Scientist: The target is the Arabidopsis peptidyl-prolyl cis-trans isomerase FKBP15-3: MSPSESAKKNEKISEEATVESKAFSISVEKQTPDLDGLIVEELCMGNPNGKKAEPGKRVSVHYTGKLQGNGKIFDSTVGKSRYKFRLDAGKVIKGLDVGLNGMLVGGKRKLTIPPEMGYGAEGAGSIPPDSWLVFDVELLNVK

The starting nanobody, numbered sequentially along its chain, is: QVQLQESGGGLVQAGGSLRLSCAASGNTSALYSAGWYRQAPGKEREFVAAIGIVAGTQYADSVKGRFTISRDNAKNTVYLQMNSLKPEDTAVYYCASVGNEYWGQGTQVTVSS

A model of the two together, with the target as the first chain:
């Protein structure tokens, strides 16, 4: 139980996120909502020869969305129809538009989405105000 | 705990309409993302329609243009309006909560030719 280990990790994660946006980064205390918190974890890379999700393309997905705070599912397409939309066209929350970019068909990602890239202070349906969201997303097709 | 109760099924002639209801008790937020499924005798349960927070409404190809899913938040109830019914729509219709965690007992729909 090393005390030096826990104190550094939060700041290093924040610093790594700011490296890619260094010119405008505000990583202090995560009070800059649009710069903090979108975590993209590649769970499965997809078909190396598959089509890639890119801005303007129509993507087909299955997703399960959960509240980060309690793990409860608020929305899911699994066992239903796949959901199709144009990527980066504002048809979904910003965290999905950004978080799906670059996925290959057959890929799976886990996205941890801050409220500012989700449903913000208003929430939506069963999603309370200021909620962090976790999405598991499988990319099924790109056109 | 969530309990779901379907209603509104019955016998109707082909071309007719029915409106199914699914009311939730207990955790009333369970129907903000919900779905309708159906199962005919001897067949697997199949997806019919869903309403969700991200995807909005979705429909199986076999029912598009004929069925409409909707939600009344004040009544914690999800509806399936079924128009232009066909004999192949005959099935037990089930309501399922978000993530298919809870299911109702089902309501029978029979469409006669």
């Amino acid at each position: 139980m090393s005390p030096s280990e826990s104190a550094k990790k939060n700041e290093k994660i924040s610093e790594e996120a700011t490296v890619e946006s260094k010119a405008f980064s505000i990583s202090v205390e995560k009070q800059t909502p649009d710069l903090d918190g979108l975590i993209v974890e590649e769970l499965c890379m997809g078909n190396p020869n598959g089509k890639k999700a890119e801005p303007g393309k129509r993507v087909s997905v299955h997703y399960t969305g959960k509240l980060q705070g309690n793990g409860k599912i608020f929305d899911s397409t699994v066992g239903k129809s796949r959901y199709k939309f144009r990527l980066d066209a504002g048809k979904v929350i910003k965290g999905l538009d950004v978080g799906l970019n670059g996925m290959l068909v057959g890929g799976k990602r886990k996205l941890t989405i801050p409220p500012e890239m989700g449903y913000g202070a208003e929430g939506a349906g069963s999603i309370p105000p200021d909620s962090w969201l976790v999405f598991d997303v499988e990319l099924l097709n790109v056109k | 705990q969530v309990q779901l109760q379907e209603s509104g099924g019955g016998l109707v002639q082909a071309g007719g309409s029915l409106r199914l209801s699914c009311a939730a008790s207990g955790n009333t937020s369970a129907l903000y993302s919900a779905g309708w499924y159906r199962q005919a005798p001897g067949k697997e349960r199949e997806f019919v329609a869903a309403i969700g927070i991200v995807a909005g409404t979705q429909y199986a190809d076999s029912v598009k243009g004929r069925f409409t899913i909707s939600r009344d938040n004040a009544k914690n109830t999800v509806y399936l309006q079924m128009n232009s019914l066909k004999p192949e729509d005959t099935a037990v219709y089930y309501c399922a909560s978000v993530g298919n965690e809870y299911w109702g007992q089902g309501t029978q729909v029979t469409v006669s030719s």

Colleague: Every structure and change in binding here is computed, not measured.

Scientist: Can you tell me how binding shifts, if at all, with I53Y/A55L/Q58D?

Colleague: Predicted binding shifts sharply downward, and no reliable pose emerges. In the starting binder's CDR2, Ile53 rests against the target's Phe74, Asp75 and Ile127, Ala55 against its Tyr63 and Tyr83, and Gln58 hydrogen-bonds to its Ser81 and Arg82 backbone. Added bulk or charge could disrupt that fit, but no single swap can be blamed.

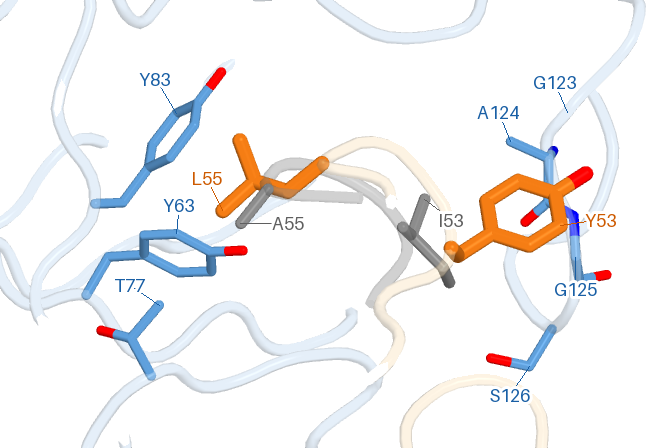
I53Y and A55L overlaid on the earlier pose near target Tyr63, Tyr83 and Gly125, with old side chains gray, new ones orange and target residues blue. Throughout, dashed lines are the polar contacts of just the one model drawn; only those that persist from model to model count as bonds in the text.

Scientist: True or false: Q58N alone makes it a weaker binder.

Colleague: True, it is predicted to be far weaker, with no dependable pose. Asparagine keeps the amide but is one carbon shorter, so it may fall short of the target backbone at Ser81 and Arg82.

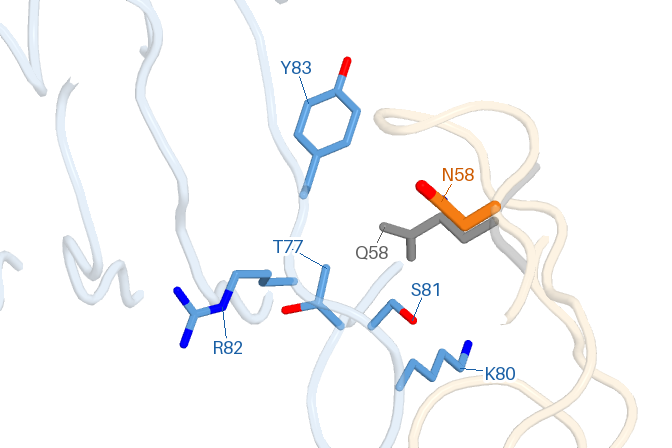
Q58N beside target Lys80, Ser81 and Arg82.

Scientist: Briefly: S33G and binding?

Colleague: It badly impairs predicted binding and leaves the pose uncertain. Ser33, in the binder's CDR1, touches and hydrogen-bonds to the target's Asp75. Glycine removes a hydroxyl well suited to that acidic residue and may also loosen the loop.

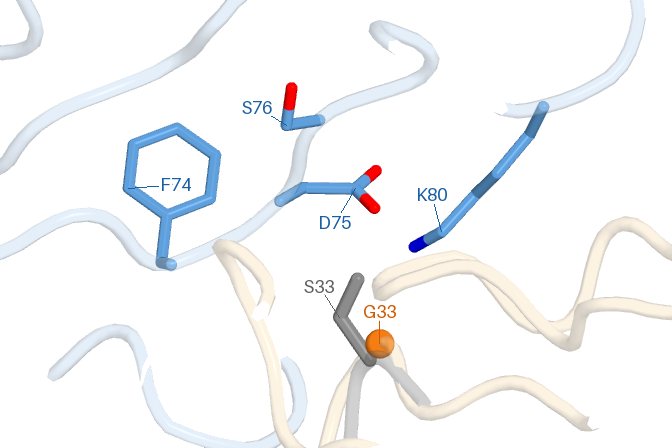
S33G overlaid on the earlier pose near target Phe74, Asp75 and Ser76.

Scientist: Sort A55S into one of three bins: stronger binder, weaker binder, or no change.

Colleague: Weaker, as modelled. Serine keeps alanine's contacts with the target's Tyr63 and Tyr83 and adds a hydrogen bond to Tyr63, while binder Asn100 gains one to target Lys80. However, binder Gln58 loses its hold on Ser81 and Arg82, which may outweigh those gains.

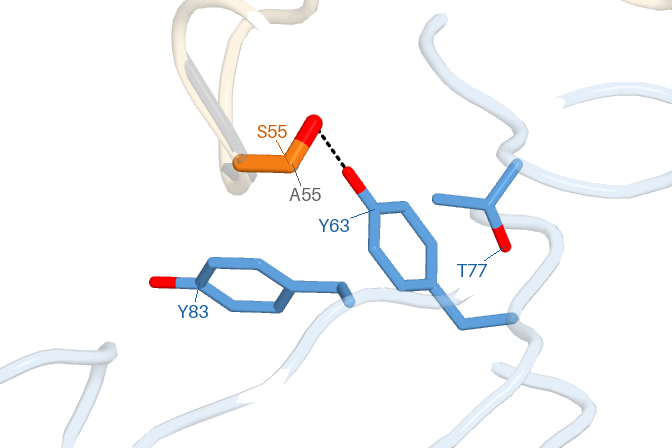
A55S beside target Tyr63 and Tyr83.

Scientist: Does A50L cost us anything in binding?

Colleague: Yes, much of the predicted binding is lost, along with any trustworthy pose. Ala50, in the binder's CDR2, lies against the target's Lys80. There is probably room for a methyl group but not for a branched leucine.

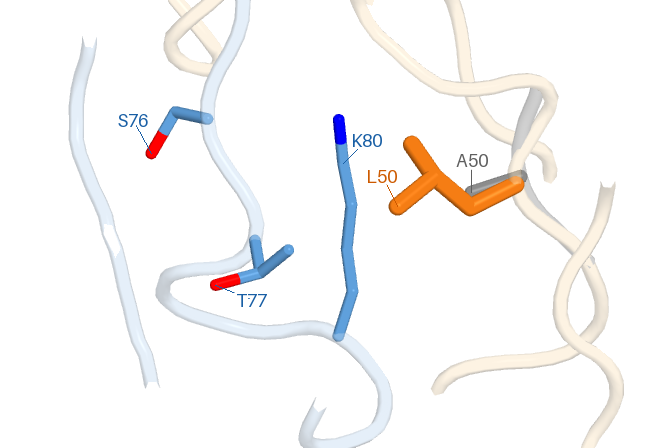
A50L overlaid on the earlier pose near target Ser76, Thr77 and Lys80.

Scientist: How does binding shift with S29N/V98R/N100S?

Colleague: Steeply downward in the prediction, with no settled pose. The binder's Ser29 and Asn100 only graze the target, whereas its CDR3 Val98 nestles against target Ile73, Phe74 and Asp75. A long, charged arginine could fit poorly on that partly hydrophobic patch, though the swaps came together.

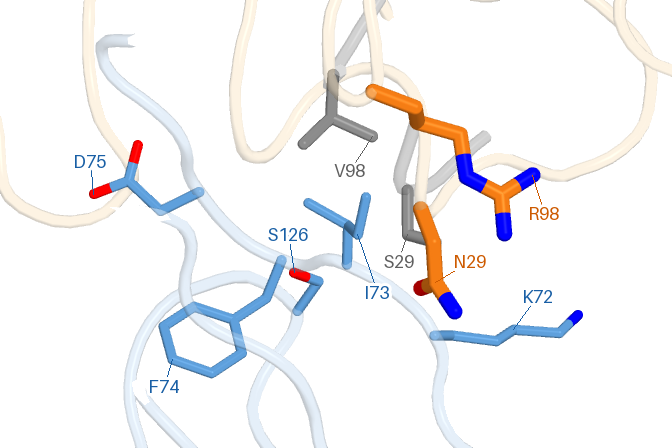
V98R and S29N overlaid on the earlier pose near target Ile73, Phe74, Asp75 and Ser126.

Scientist: True or false: S29N by itself weakens binding.

Colleague: False; predicted binding barely shifts. Ser29 only brushes the target's Ser126, and asparagine makes no lasting contact, so little is at stake. That points to V98R, N100S or the combination for the previous loss. The starting design remains the incumbent.

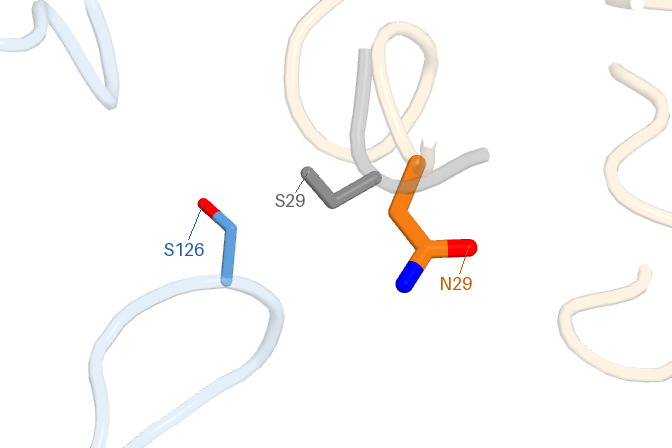
S29N near target Ser126.

Scientist: Briefly: G52R/I53L/V54T?

Colleague: They severely impair computed binding, and the pose is unreliable. In the incumbent, Gly52 skims the target's Asp75, the backbones of Ile53 and Val54 hydrogen-bond to it, and Val54 meets target Tyr63 and Phe135. Arginine might crowd the loop, leucine reshapes a contact, and threonine puts a hydroxyl among aromatic rings. Their effects can't be separated.

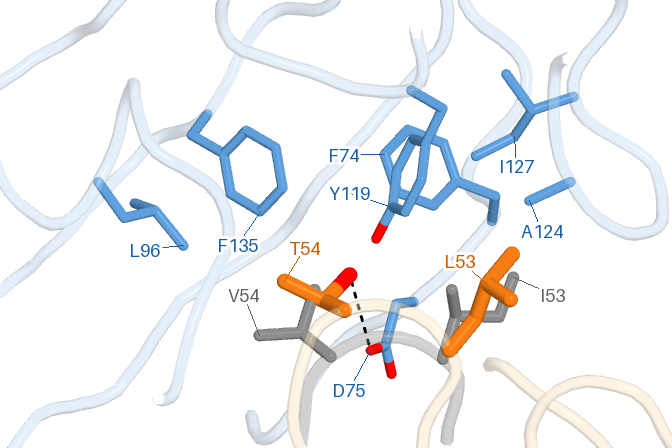
V54T and I53L near target Phe74, Asp75, Ile127 and Phe135.

Scientist: Which bin for Y32T: stronger, weaker or no change?

Colleague: Much weaker, by prediction. Tyr32, in CDR1, lies along the target's Gly125 and Ser126, but threonine reaches only Ser126. Binder Asn100 gains a hydrogen bond to target Lys80, yet binder Gln58 and Tyr59 both let go of target Ser81. The shorter side chain may let the whole binder sit differently.

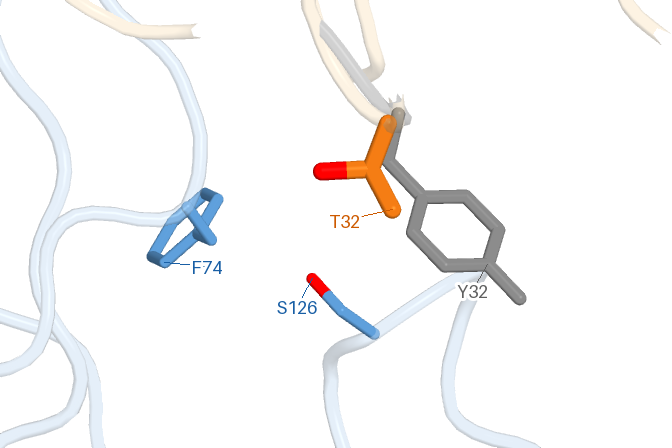
Y32T near target Phe74 and Ser126, with the old binder overlaid on the new pose.

Scientist: Does Y32F/V54K/A55F cost us anything?

Colleague: Yes, the predicted loss is large, and no convincing pose remains. Y32F only removes a hydroxyl near the target's Gly125 and Ser126. V54K brings a charge to its Tyr63 and Phe135, and A55F puts a ring where a methyl meets its Tyr63 and Tyr83. Those two look more disruptive, but neither is isolated.

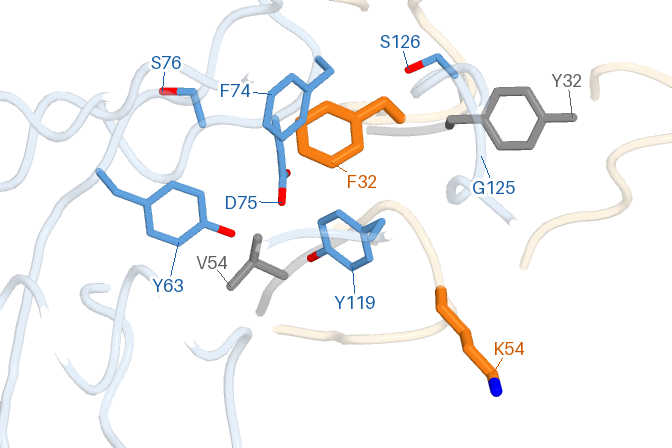
V54K and Y32F overlaid on the earlier pose near target Tyr63, Asp75, Gly125 and Ser126.

Scientist: Could you tell me how binding shifts with Y32N?

Colleague: It is predicted to fall a long way, without a clear pose. Like threonine, asparagine is much shorter than tyrosine and may be unable to span the target's Gly125 and Ser126.

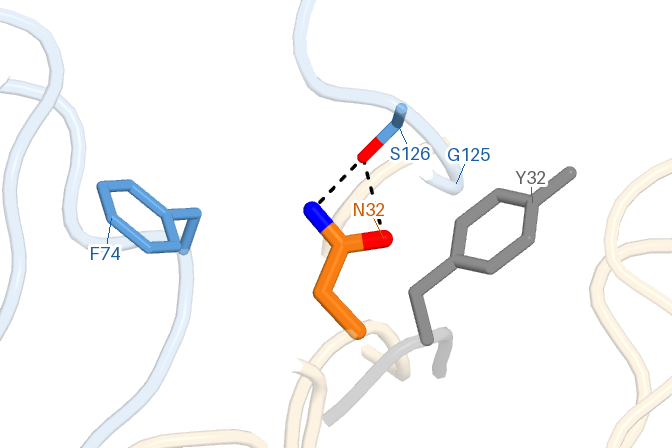
Y32N near target Phe74, Gly125 and Ser126.

Scientist: True or false: Y32T/N100P/E101R gives a weaker binder.

Colleague: True, far weaker in the model. Thr32 again keeps only the target's Ser126. In CDR3, Pro100 gives up asparagine's faint contacts and Arg101 just grazes target Val78. Binder Ile53 gains target Ala124 but loses its packing against Asp75, and binder Val98 leaves Phe74. The CDR3 swaps don't rescue Y32T.

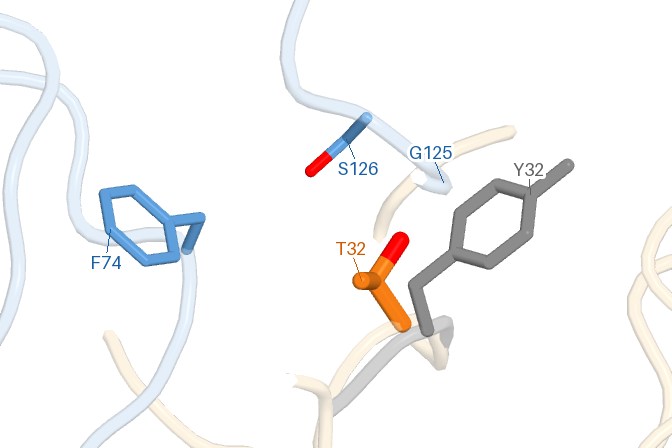
Y32T near target Phe74, Gly125 and Ser126.

Scientist: Briefly: A50D/I53K/V54P?

Colleague: They greatly impair predicted binding, and no credible pose appears. Charges replace the binder's nonpolar contacts with target Lys80 and Phe74, while proline removes the backbone NH with which position 54 probably bonds to target Asp75. Any of these could be responsible.

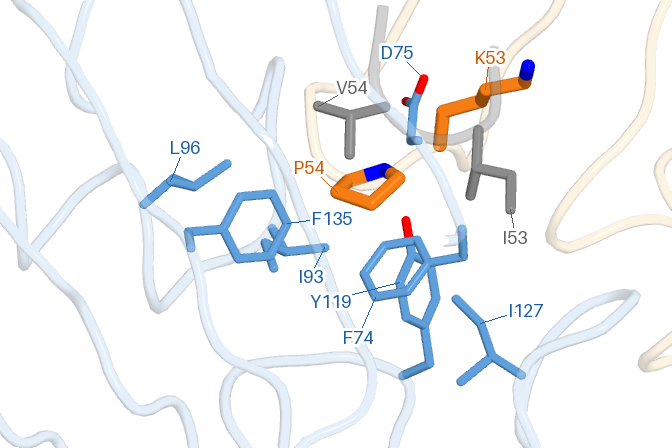
V54P and I53K near target Phe74, Asp75, Ile127 and Phe135.

Scientist: Sort Y32E: stronger, weaker or no change.

Colleague: Stronger, as predicted, and it becomes the incumbent. Glutamate keeps tyrosine's contact with the target's Gly125 and Ser126 and adds hydrogen bonds to Ser126's backbone and side chain. It seems to combine good acceptors with the reach that threonine and asparagine lack. Elsewhere, binder Ser29 bonds to target Lys72, Ser33 bonds to the target's Ser76 backbone, and Val54 meets target Val92, although binder Tyr59 loses its bond to Ser81.

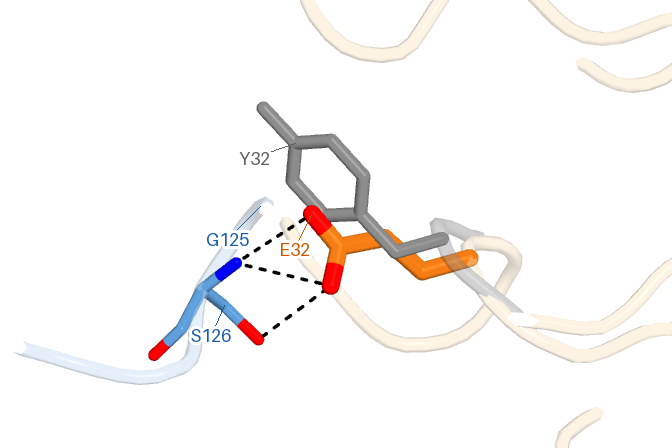
Y32E beside target Gly125 and Ser126.

Scientist: With Glu32 in place, does A50E cost us anything?

Colleague: Yes, predicted binding drops heavily and the pose becomes uncertain. A salt bridge to the target's Lys80 might seem plausible, but glutamate fares like leucine. That suggests space matters more than charge at binder position 50.

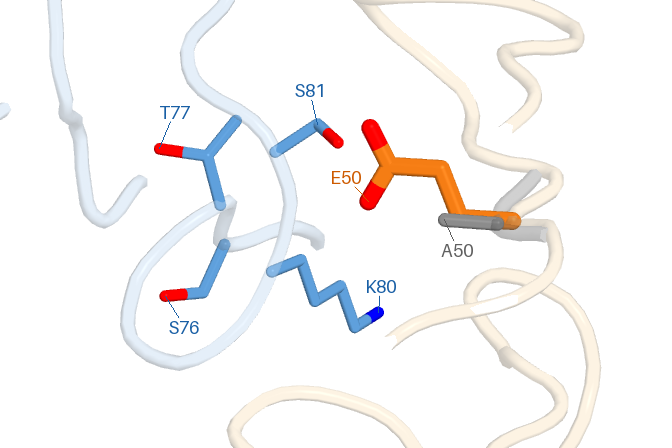
A50E near target Thr77, Lys80 and Ser81.

Scientist: How does binding shift with S29Y/A34S/V54I?

Colleague: Upward in the prediction, so this is the new incumbent. Tyr29 trades serine's bond to the target's Lys72 for a place against Gly125 and Ser126. Binder Glu32 cedes that packing but keeps its hydrogen bonds. Ser34, like alanine, scarcely reaches target Lys80. Ile54 keeps the backbone bond to Asp75 and may better fill the hydrophobic hollow at target Tyr63, Val92 and Phe135. Binder Tyr59 regains Ser81, while Ser33 loses Ser76. The credit belongs to the set.

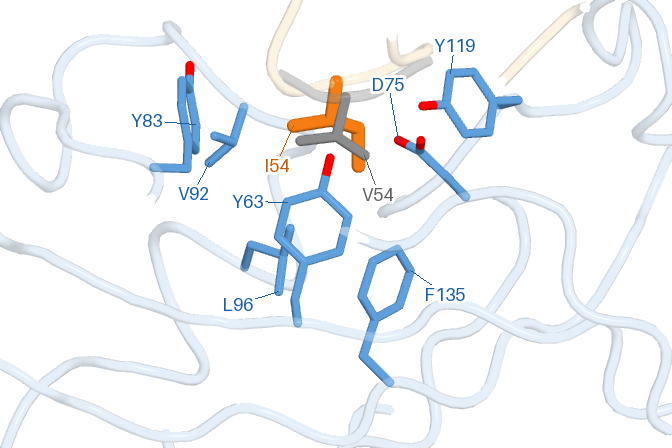
V54I among target Tyr63, Asp75, Val92 and Phe135.

Scientist: True or false: Y29T/G52S/G99M weakens that incumbent.

Colleague: True, it is modelled as weaker. Thr29 retains only the target's Ser126, Ser52 lightly touches its Tyr63, Asp75 and Ser76, and Met99 in CDR3 spreads over its Ile73, Ser76 and Val78. Binder Glu32 recovers its packing and Ser33 its bond to Ser76, but binder Tyr59 loses target Ser81 and Val98 loses Phe74. The new contacts apparently don't compensate, though no swap is singled out.

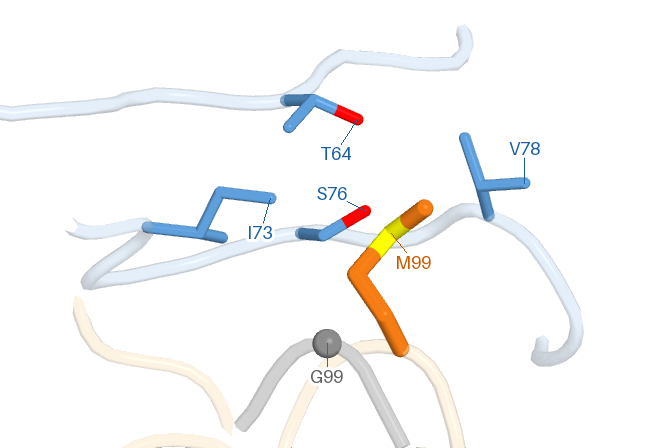
G99M beside target Ile73, Ser76 and Val78.

Scientist: Briefly: I53N and binding?

Colleague: It strongly impairs predicted binding. Asparagine keeps the backbone hydrogen bond to the target's Asp75 but loses isoleucine's packing against Phe74 and Asp75, and binder Tyr59 again releases target Ser81. The backbone bond seems insufficient without a nonpolar side chain beside that ring.

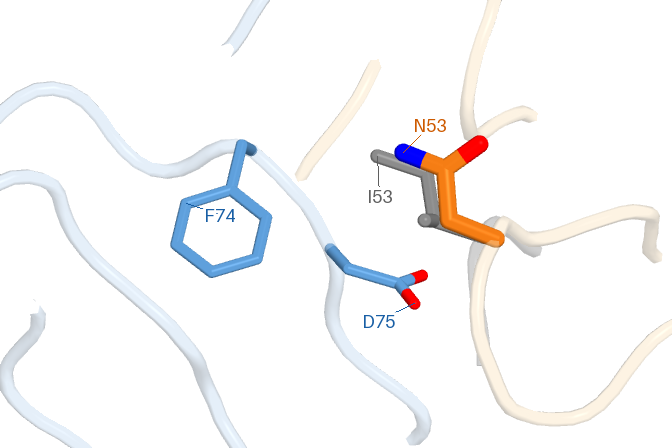
I53N near target Phe74 and Asp75, with the old binder overlaid on the new pose.

Scientist: Which design comes out best overall?

Colleague: The one carrying S29Y/Y32E/A34S/V54I, which has a confidently modelled interface and is predicted to bind far better than the start: QVQLQESGGGLVQAGGSLRLSCAASGNTYALESSGWYRQAPGKEREFVAAIGIIAGTQYADSVKGRFTISRDNAKNTVYLQMNSLKPEDTAVYYCASVGNEYWGQGTQVTVSS

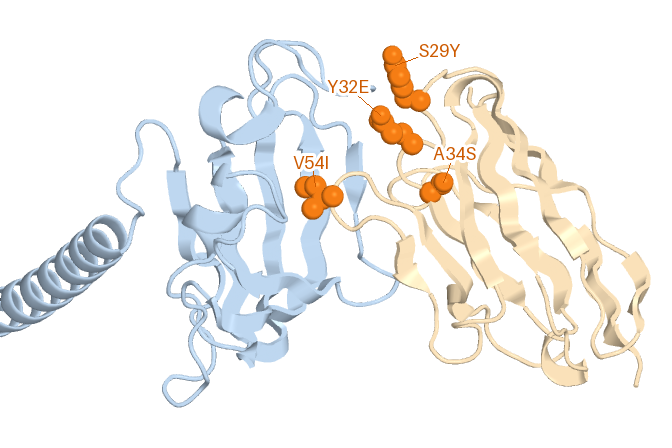
The whole final complex, with the target pale blue, the binder pale orange and the side chains changed from the start as orange spheres.

Scientist: So what does this target want from a binder?

Colleague: The predictions favor surrounding the target's Asp75 with hydrogen bonds from binder Ser33 and the backbone at positions 53 and 54. Around these go nonpolar side chains: binder Ile53 and Val98 against target Phe74, and Ile54 among target Tyr63, Val92 and Phe135.

They favor alanine at binder positions 50 and 55, and glutamine's reach at 58 for the target's Ser81 and Arg82 backbone. Binder Tyr37, Phe47 and Tyr59, never varied, also hold the target stretch from Gly79 to Ser81. At the target's Gly125 and Ser126, they favor a long acceptor, Glu32, with Tyr29 alongside in the best design.

They argue against larger residues at binder position 50, shortening 58, glycine at 33, short polar residues at 32, a polar residue at 53, and new contacts that come at the expense of established ones.